User: Which surface does this minibinder cover on its target, a eukaryotic SCP2 domain-containing protein?

Target sequence: MILSSDAVFQKISDGLKGNEAKAKAVNGVFLYKITKDGKAVKEWTLDLKNAKIYEGPAKDVKVDTTLTVSDEDMVDIAVGKLNPQSAFMKGKLKIAGNIMLTQKLAPLLKQADAKL

Starting binder, 72 residues: QTAKEIGKEAVRSIMKNVGEKDVREFFLNSLEAFKGEPKKDIREFFEGFFEELSKRDPELFRELFRKYKKSQ

Modelled complex:
Amino acid sequence: MILSSDAVFQKISDGLKGNEAKAKAVNGVFLYKITKDGKAVKEWTLDLKNAKIYEGPAKDVKVDTTLTVSDEDMVDIAVGKLNPQSAFMKGKLKIAGNIMLTQKLAPLLKQADAKL
Amino acid sequence: QTAKEIGKEAVRSIMKNVGEKDVREFFLNSLEAFKGEPKKDIREFFEGFFEELSKRDPELFRELFRKYKKSQ
Repeated sequence: MILSSDAVFQKISDGLKGNEAKAKAVNGVFLYKITKDGKAVKEWTLDLKNAKIYEGPAKDVKVDTTLTVSDEDMVDIAVGKLNPQSAFMKGKLKIAGNIMLTQKLAPLLKQADAKL
Repeated sequence: QTAKEIGKEAVRSIMKNVGEKDVREFFLNSLEAFKGEPKKDIREFFEGFFEELSKRDPELFRELFRKYKKSQ
């Protein structure tokens, strides 16, 4: 299934190629569960300990933080329409595990459409 | 899930996985990040946050609640 949020994860992946040190400084493994119409439809693993991003569940690493968010809300966060901390407060972004690591993830998630 | 329940879960998650220092950091970051959100939602979130914190760490609760009141 092709989702609007696929482009977000591709942009994050592309950004890591020039910023491996910043990714590794986060020192966390994140599992994103993307929903559509209330159903989980795709997973992405952000293995920032190894500066790797891939579709599907974590491979040979322990997940520190699991984030559940709709396809639309993930795009809104990425373009700056929805603040991630506010999304969490409103229940639009569900976080399990180490919430503090999520705050270190924000610079990597901020992929403004206005720039290239 | 209500903003109040989400505030409780934040304390539970932080104290399960990390510690007191991180609770303080999360609180301060949340105050800054929530600027511009509806005051009712902010109050409900922190009501849950402080309710759970008071059970787990009364001394830290008193410290952060004092700071919260000053920020209002």

Advisor: It covers a mostly helical patch, where the target's hydrophobic Phe88, Met89, Ile99 and Met100 lie beside its polar Gln85, Ser86, Lys90 and Gln103. All structures and outcomes here are computed predictions, and none has been measured.

User: Binder Phe34, in helix 2, rests against target Gln85, Ser86 and Met89. What does phenylalanine 34 to leucine do?

Advisor: Computed binding is about the same, so the starting design remains the incumbent, the best so far and the basis for the next edit. Leucine reaches the same residues, and binder Ala33 gains a backbone hydrogen bond to target Asn83. In this setting, a smaller hydrophobic side chain seems adequate.

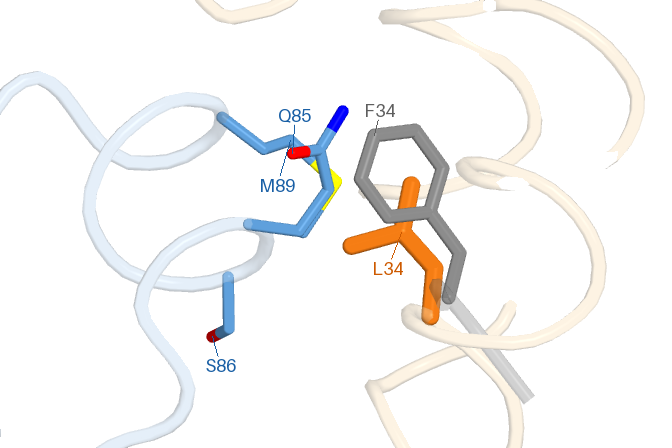
Phenylalanine 34 to leucine, with the old side chain in gray, the new one in orange, and target Gln85, Ser86 and Met89 in blue. The close-ups each come from a single predicted structure, whose polar contacts are dashed; the discussion ignores those that don't recur across predictions.

User: In the same helix, binder Phe26 touches target Ile99 and Met100. What about phenylalanine 26 to serine?

Advisor: This variant is far less likely to bind, by the model. It has no reliably predicted placement on the target, so its contacts cannot be described. A small polar serine probably cannot replace a large ring against this hydrophobic surface.

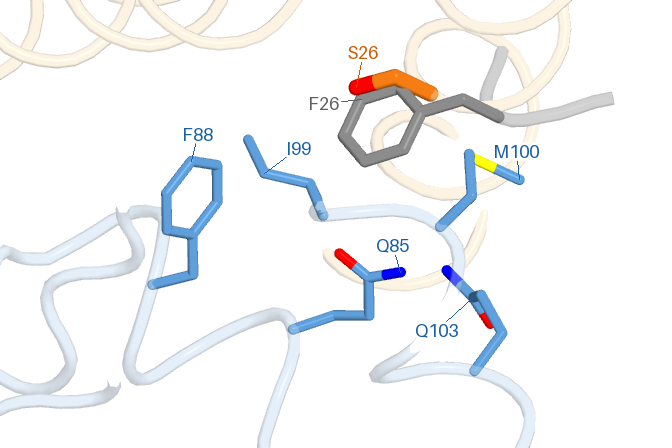
Phenylalanine 26 to serine, with target Gln85, Phe88, Ile99, Met100 and Gln103.

User: Binder Ile14, in helix 1, lies against target Met100. How does isoleucine 14 to leucine fare?

Advisor: It comes out ahead in the prediction and becomes the incumbent. Leu14 meets target Ile99 instead, while binder Ser13 gains a hydrogen bond to that residue's backbone and binder Asn17 reaches target Asn98. Moving the side chain's branch farther from the backbone may let helix 1 settle more closely.

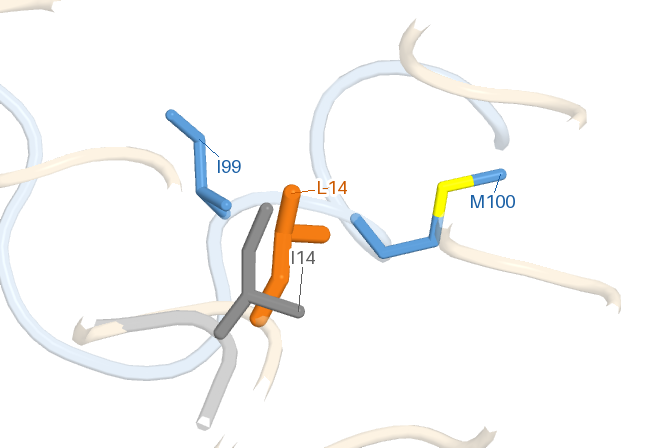
Isoleucine 14 to leucine, beside target Ile99 and Met100.

User: Binder Ala33, in helix 2, touches target Gln85 and has a backbone hydrogen bond to target Ser86. What follows from alanine 33 to tyrosine?

Advisor: Computed binding goes down sharply. Tyrosine contacts target Gln85 and Gln103, but the bond to Ser86 is gone. The ring may be too bulky for the close approach that alanine permits.

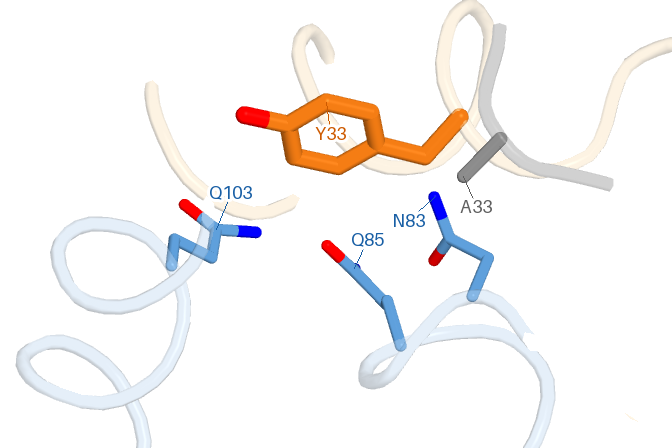
Alanine 33 to tyrosine, with target Asn83, Gln85 and Gln103.

User: And aspartate 22 to asparagine? That helix 2 aspartate sits against target Met100.

Advisor: The predicted effect is negative. Asparagine still touches Met100, and binder Leu14 now does too, so the contacts do not explain the decline. The edit removes a negative charge while keeping a similar shape, which suggests the charge may matter.

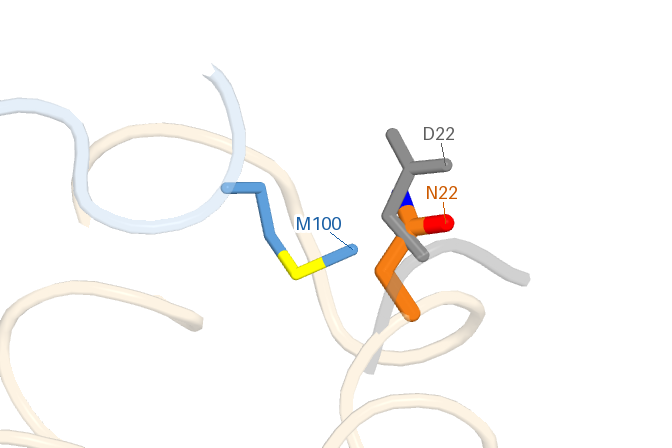
Aspartate 22 to asparagine, next to target Met100.

User: Binder Val18, in a loop, also contacts target Met100. What happens with valine 18 to glycine?

Advisor: The edit is predicted to strengthen binding greatly, and Gly18 joins Leu14 in the incumbent. Glycine makes no lasting target contact, but other binder residues rearrange. Leu14 shifts from target Ile99 to Met100, Phe26 shifts from target Ile99 to Phe88, Glu37 settles against target Lys90, and Glu25 leaves target Met100. Glycine can adopt backbone angles that are difficult for valine, so it may relax the loop and let the helices seat better.

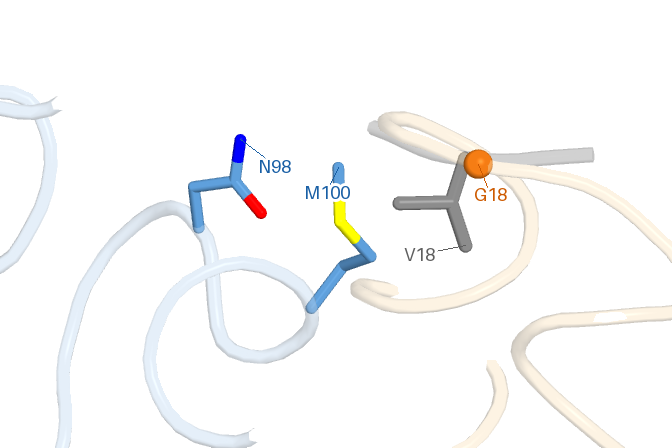
Valine 18 to glycine, with target Asn98 and Met100.

User: Binder Ser30, in helix 2, hydrogen-bonds to target Gln85. How does serine 30 to threonine compare?

Advisor: It falls far behind the incumbent in the prediction. Threonine keeps the hydrogen bond, but binder Ala10 loses target Phe88, and binder Glu37 no longer nestles against target Met89 and Lys90. The added methyl group may act as a wedge where space is tight.

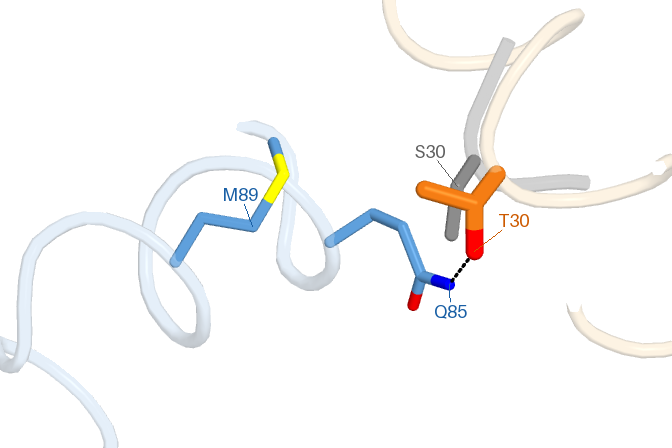
Serine 30 to threonine, near target Gln85 and Met89.

User: What about phenylalanine 34 to methionine, replacing the ring that covers target Gln85, Ser86 and Met89?

Advisor: Computed binding goes down. Of those partners, methionine retains only Met89. Binder Ser30 and Phe46 also reach Met89, and binder Phe26 regains target Ile99, but binder Glu37 loses Met89 and binder Phe45 loses target Phe88. A slender, flexible chain seems to cover this spot less well than the ring.

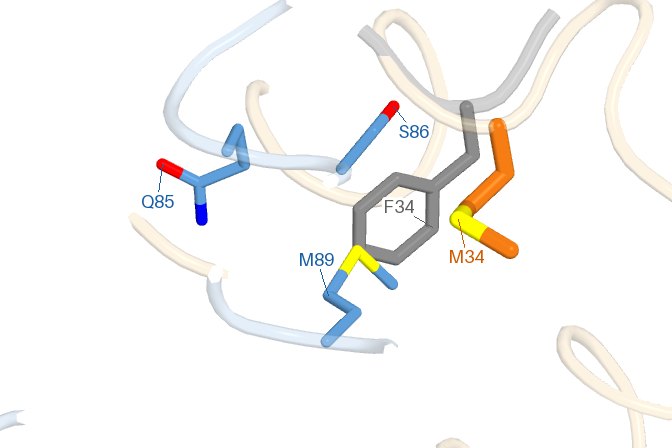
Phenylalanine 34 to methionine, with target Gln85, Ser86 and Met89.

User: Binder Leu14 now leans on target Met100. What does leucine 14 to methionine do?

Advisor: The predicted effect is strongly negative. Met14 holds no consistent contact with the target. Isoleucine, leucine and methionine are all hydrophobic and similar in size, so the preference for leucine probably reflects shape.

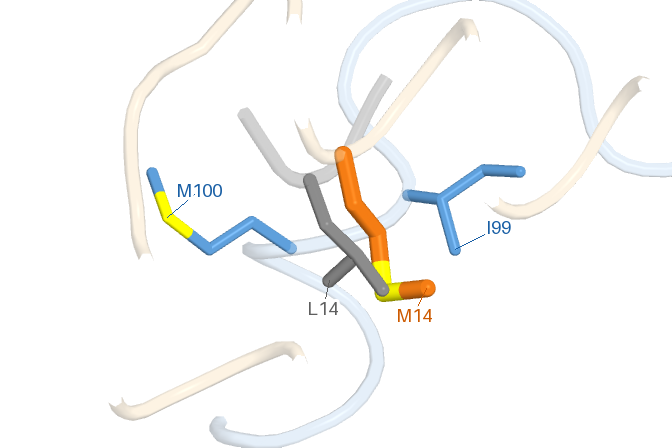
Leucine 14 to methionine, beside target Ile99 and Met100.

User: Back at the binder ring facing target Gln85, Ser86 and Met89, how does phenylalanine 34 to tyrosine fare?

Advisor: It is predicted to weaken binding. Tyrosine only grazes Met89, binder Ile6 and Glu37 lose that residue, and Glu37 also loses its hydrogen bond to Ser86. Binder Asn17, Phe26 and Ser30 gain contacts with target Met100, Ile99 and Met89, respectively, apparently without compensating. The added hydroxyl may be hard to accommodate, displacing the ring.

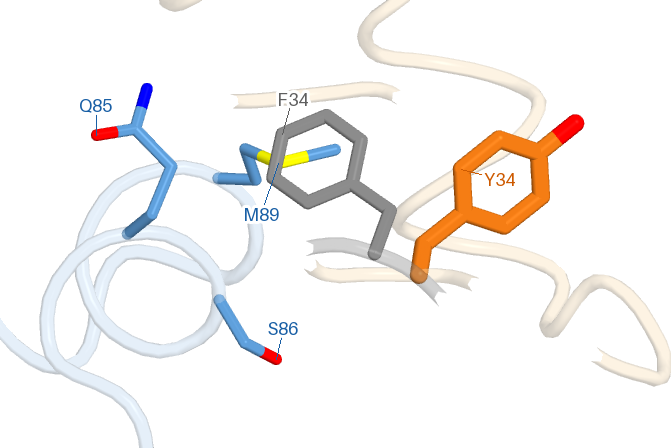
Phenylalanine 34 to tyrosine, with target Gln85, Ser86 and Met89.

User: From a loop, binder Glu37 lies against target Ser86, Met89 and Lys90, with a hydrogen bond to the serine and a salt bridge to the lysine. What about glutamate 37 to tyrosine?

Advisor: By the model, this variant is much less likely to bind, and no dependable arrangement of the complex emerges. A neutral ring cannot form the salt bridge and may also fit poorly, either of which could explain the result.

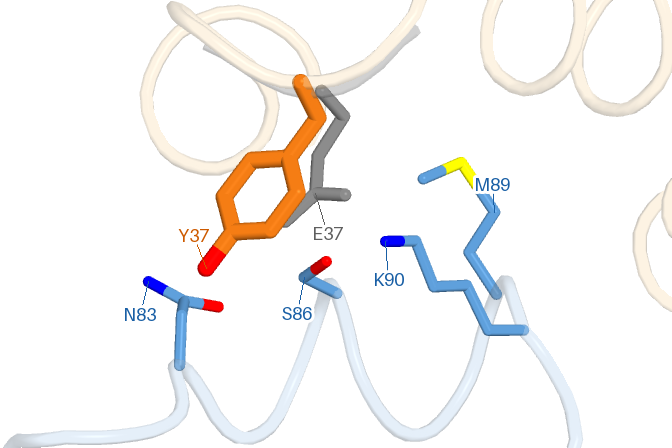
Glutamate 37 to tyrosine, with target Asn83, Ser86, Met89 and Lys90.

User: Binder Ile6, in helix 1, touches target Phe88 and Met89. What follows from isoleucine 6 to phenylalanine?

Advisor: The prediction is about level, and the incumbent keeps isoleucine. The ring retains Phe88 and exchanges Met89 for target Gly91, while binder Phe26 picks up target Ile99. The gains and the loss may roughly cancel.

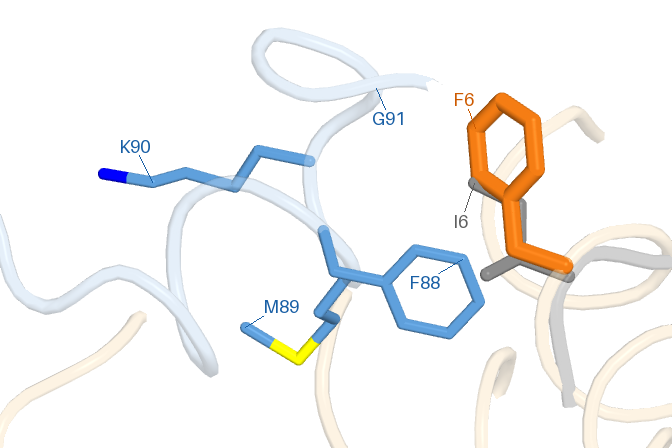
Isoleucine 6 to phenylalanine, with target Phe88, Met89, Lys90 and Gly91.

User: With binder Leu14 and Gly18 in place, what does phenylalanine 34 to leucine do? The ring still meets target Gln85, Ser86 and Met89.

Advisor: Computed binding is essentially unchanged, so the edit is not carried forward. Leucine preserves those contacts, which probably explains the tie, although binder Glu37 no longer presses against target Lys90.

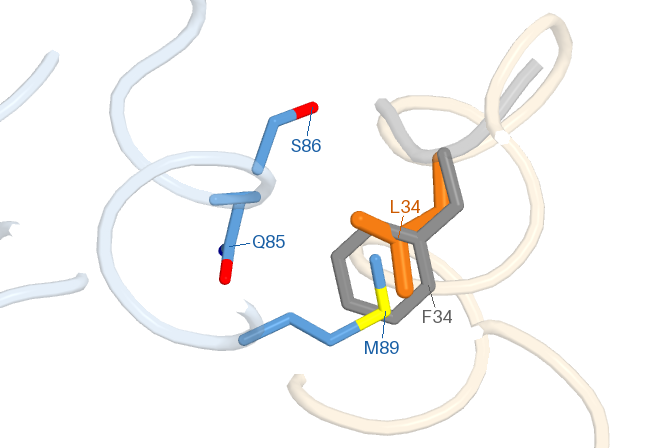
Phenylalanine 34 to leucine, beside target Gln85, Ser86 and Met89.

User: Binder Asp41, in helix 3, just brushes target Met89. How does aspartate 41 to leucine compare?

Advisor: Computed binding goes up, making this variant the incumbent. Leu41 rests against Met89, and binder Leu14 regains target Ile99. A hydrocarbon side chain probably suits the nonpolar methionine better than a carboxylate, which prefers to stay surrounded by water.

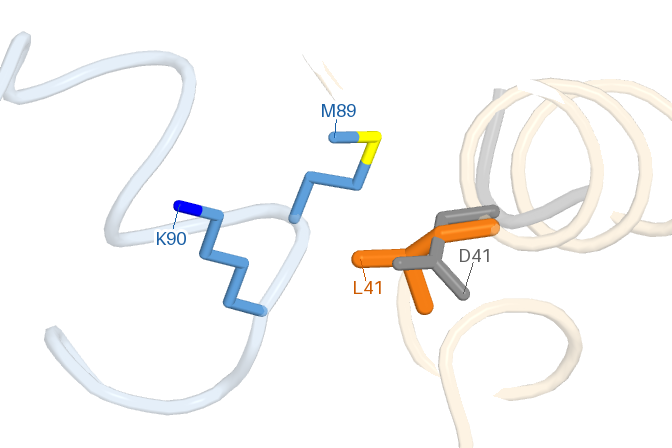
Aspartate 41 to leucine, with target Met89 and Lys90.

User: Its helix 3 neighbour, binder Ile42, also contacts target Met89. What about isoleucine 42 to valine?

Advisor: The predicted effect is neutral, and Ile42 stays. Valine still reaches Met89, though binder Glu37 loses its close fit against target Lys90. Isoleucine's extra carbon seems to contribute little here.

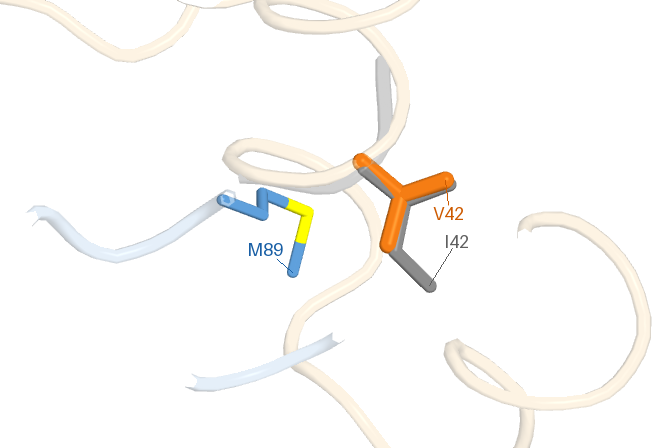
Isoleucine 42 to valine, next to target Met89.

User: In the incumbent carrying Leu41, binder Phe34 lies against target Gln85, Ser86 and Met89. How does phenylalanine 34 to leucine fare here?

Advisor: It comes out far behind in the prediction. Leucine now keeps only Met89, and binder Leu14, Glu37 and Ile42 lose their packing with target Ile99, Lys90 and Met89, respectively. The same edit is neutral when the binder has Asp41, so Leu41 may alter the fit around Met89 in a way that depends on the ring. Tolerance in one design need not transfer to another.

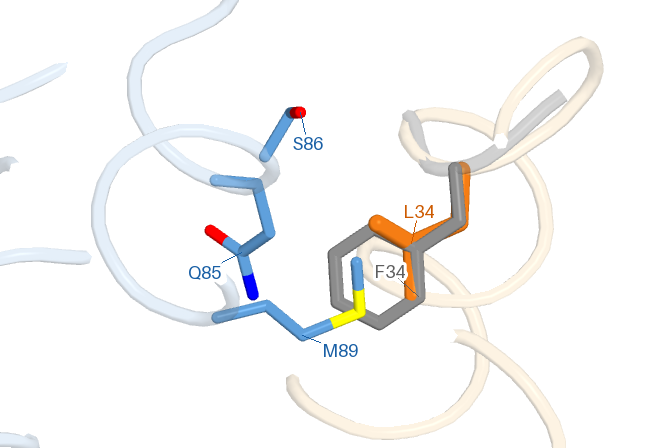
Phenylalanine 34 to leucine, with target Gln85, Ser86 and Met89.

User: Binder Ala3, in helix 1, has only a glancing contact with target Met89. What does alanine 3 to isoleucine do?

Advisor: The variant is about as likely to bind, by the model, and the incumbent stands. Isoleucine also just skims Met89, while binder Leu41 and Ile42 lose contact with it. Position 3 may be too peripheral to help, though the contacts do not explain why those losses cost so little.

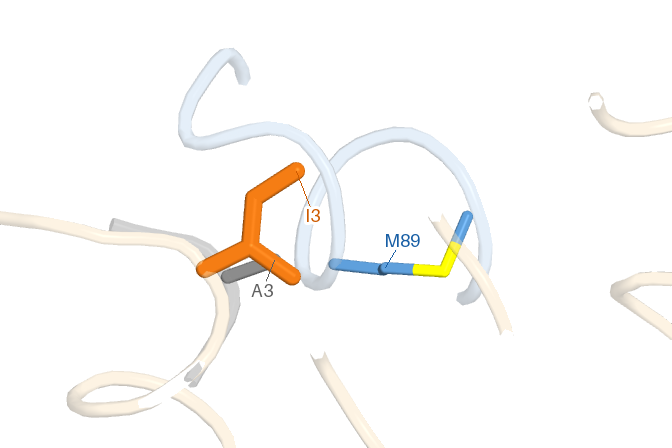
Alanine 3 to isoleucine, near target Met89.

User: Which design is best overall?

Advisor: The one combining isoleucine 14 to leucine, valine 18 to glycine and aspartate 41 to leucine. It comes out far ahead of the start in the prediction, with a confidently modelled interface.

Its sequence: QTAKEIGKEAVRSLMKNGGEKDVREFFLNSLEAFKGEPKKLIREFFEGFFEELSKRDPELFRELFRKYKKSQ

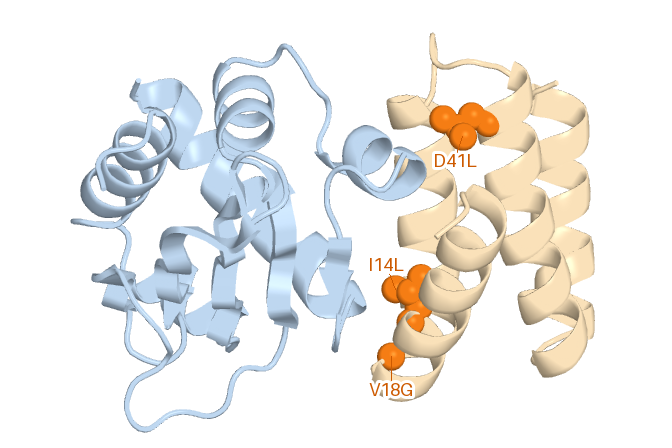
The whole final complex, with the target in pale blue, the binder in pale orange, and side chains that differ from the start as orange spheres.

User: What does this target want from a binder?

Advisor: The predictions favor well-fitted hydrophobic cover. Binder Ile6, Ala10, Phe26, Phe34, Leu41, Ile42 and Phe45 surround target Phe88 and Met89, while binder Leu14 covers target Ile99 and Met100. In the binder, leucine is preferred at 14 and 41, and phenylalanine is the safest choice tried at 26 and 34. Glycine is favored at loop position 18, apparently for its backbone freedom.

They also favor keeping the polar partners: binder Glu37 for target Ser86 and Lys90, and binder Ser30 for target Gln85. Binder Ser13 bonds to the backbone of target Gly97 and Ile99, and binder Asn29 to target Gln103, though no variant tests either position.

The binder changes to avoid, by the model, are extra bulk at 30 and 33, serine at 26, methionine at 14, asparagine at 22, tyrosine at 37, and methionine or tyrosine at 34, as well as Leu34 combined with Leu41. Positions 3, 6 and 42 accept the hydrophobic replacements tried, with no predicted gain.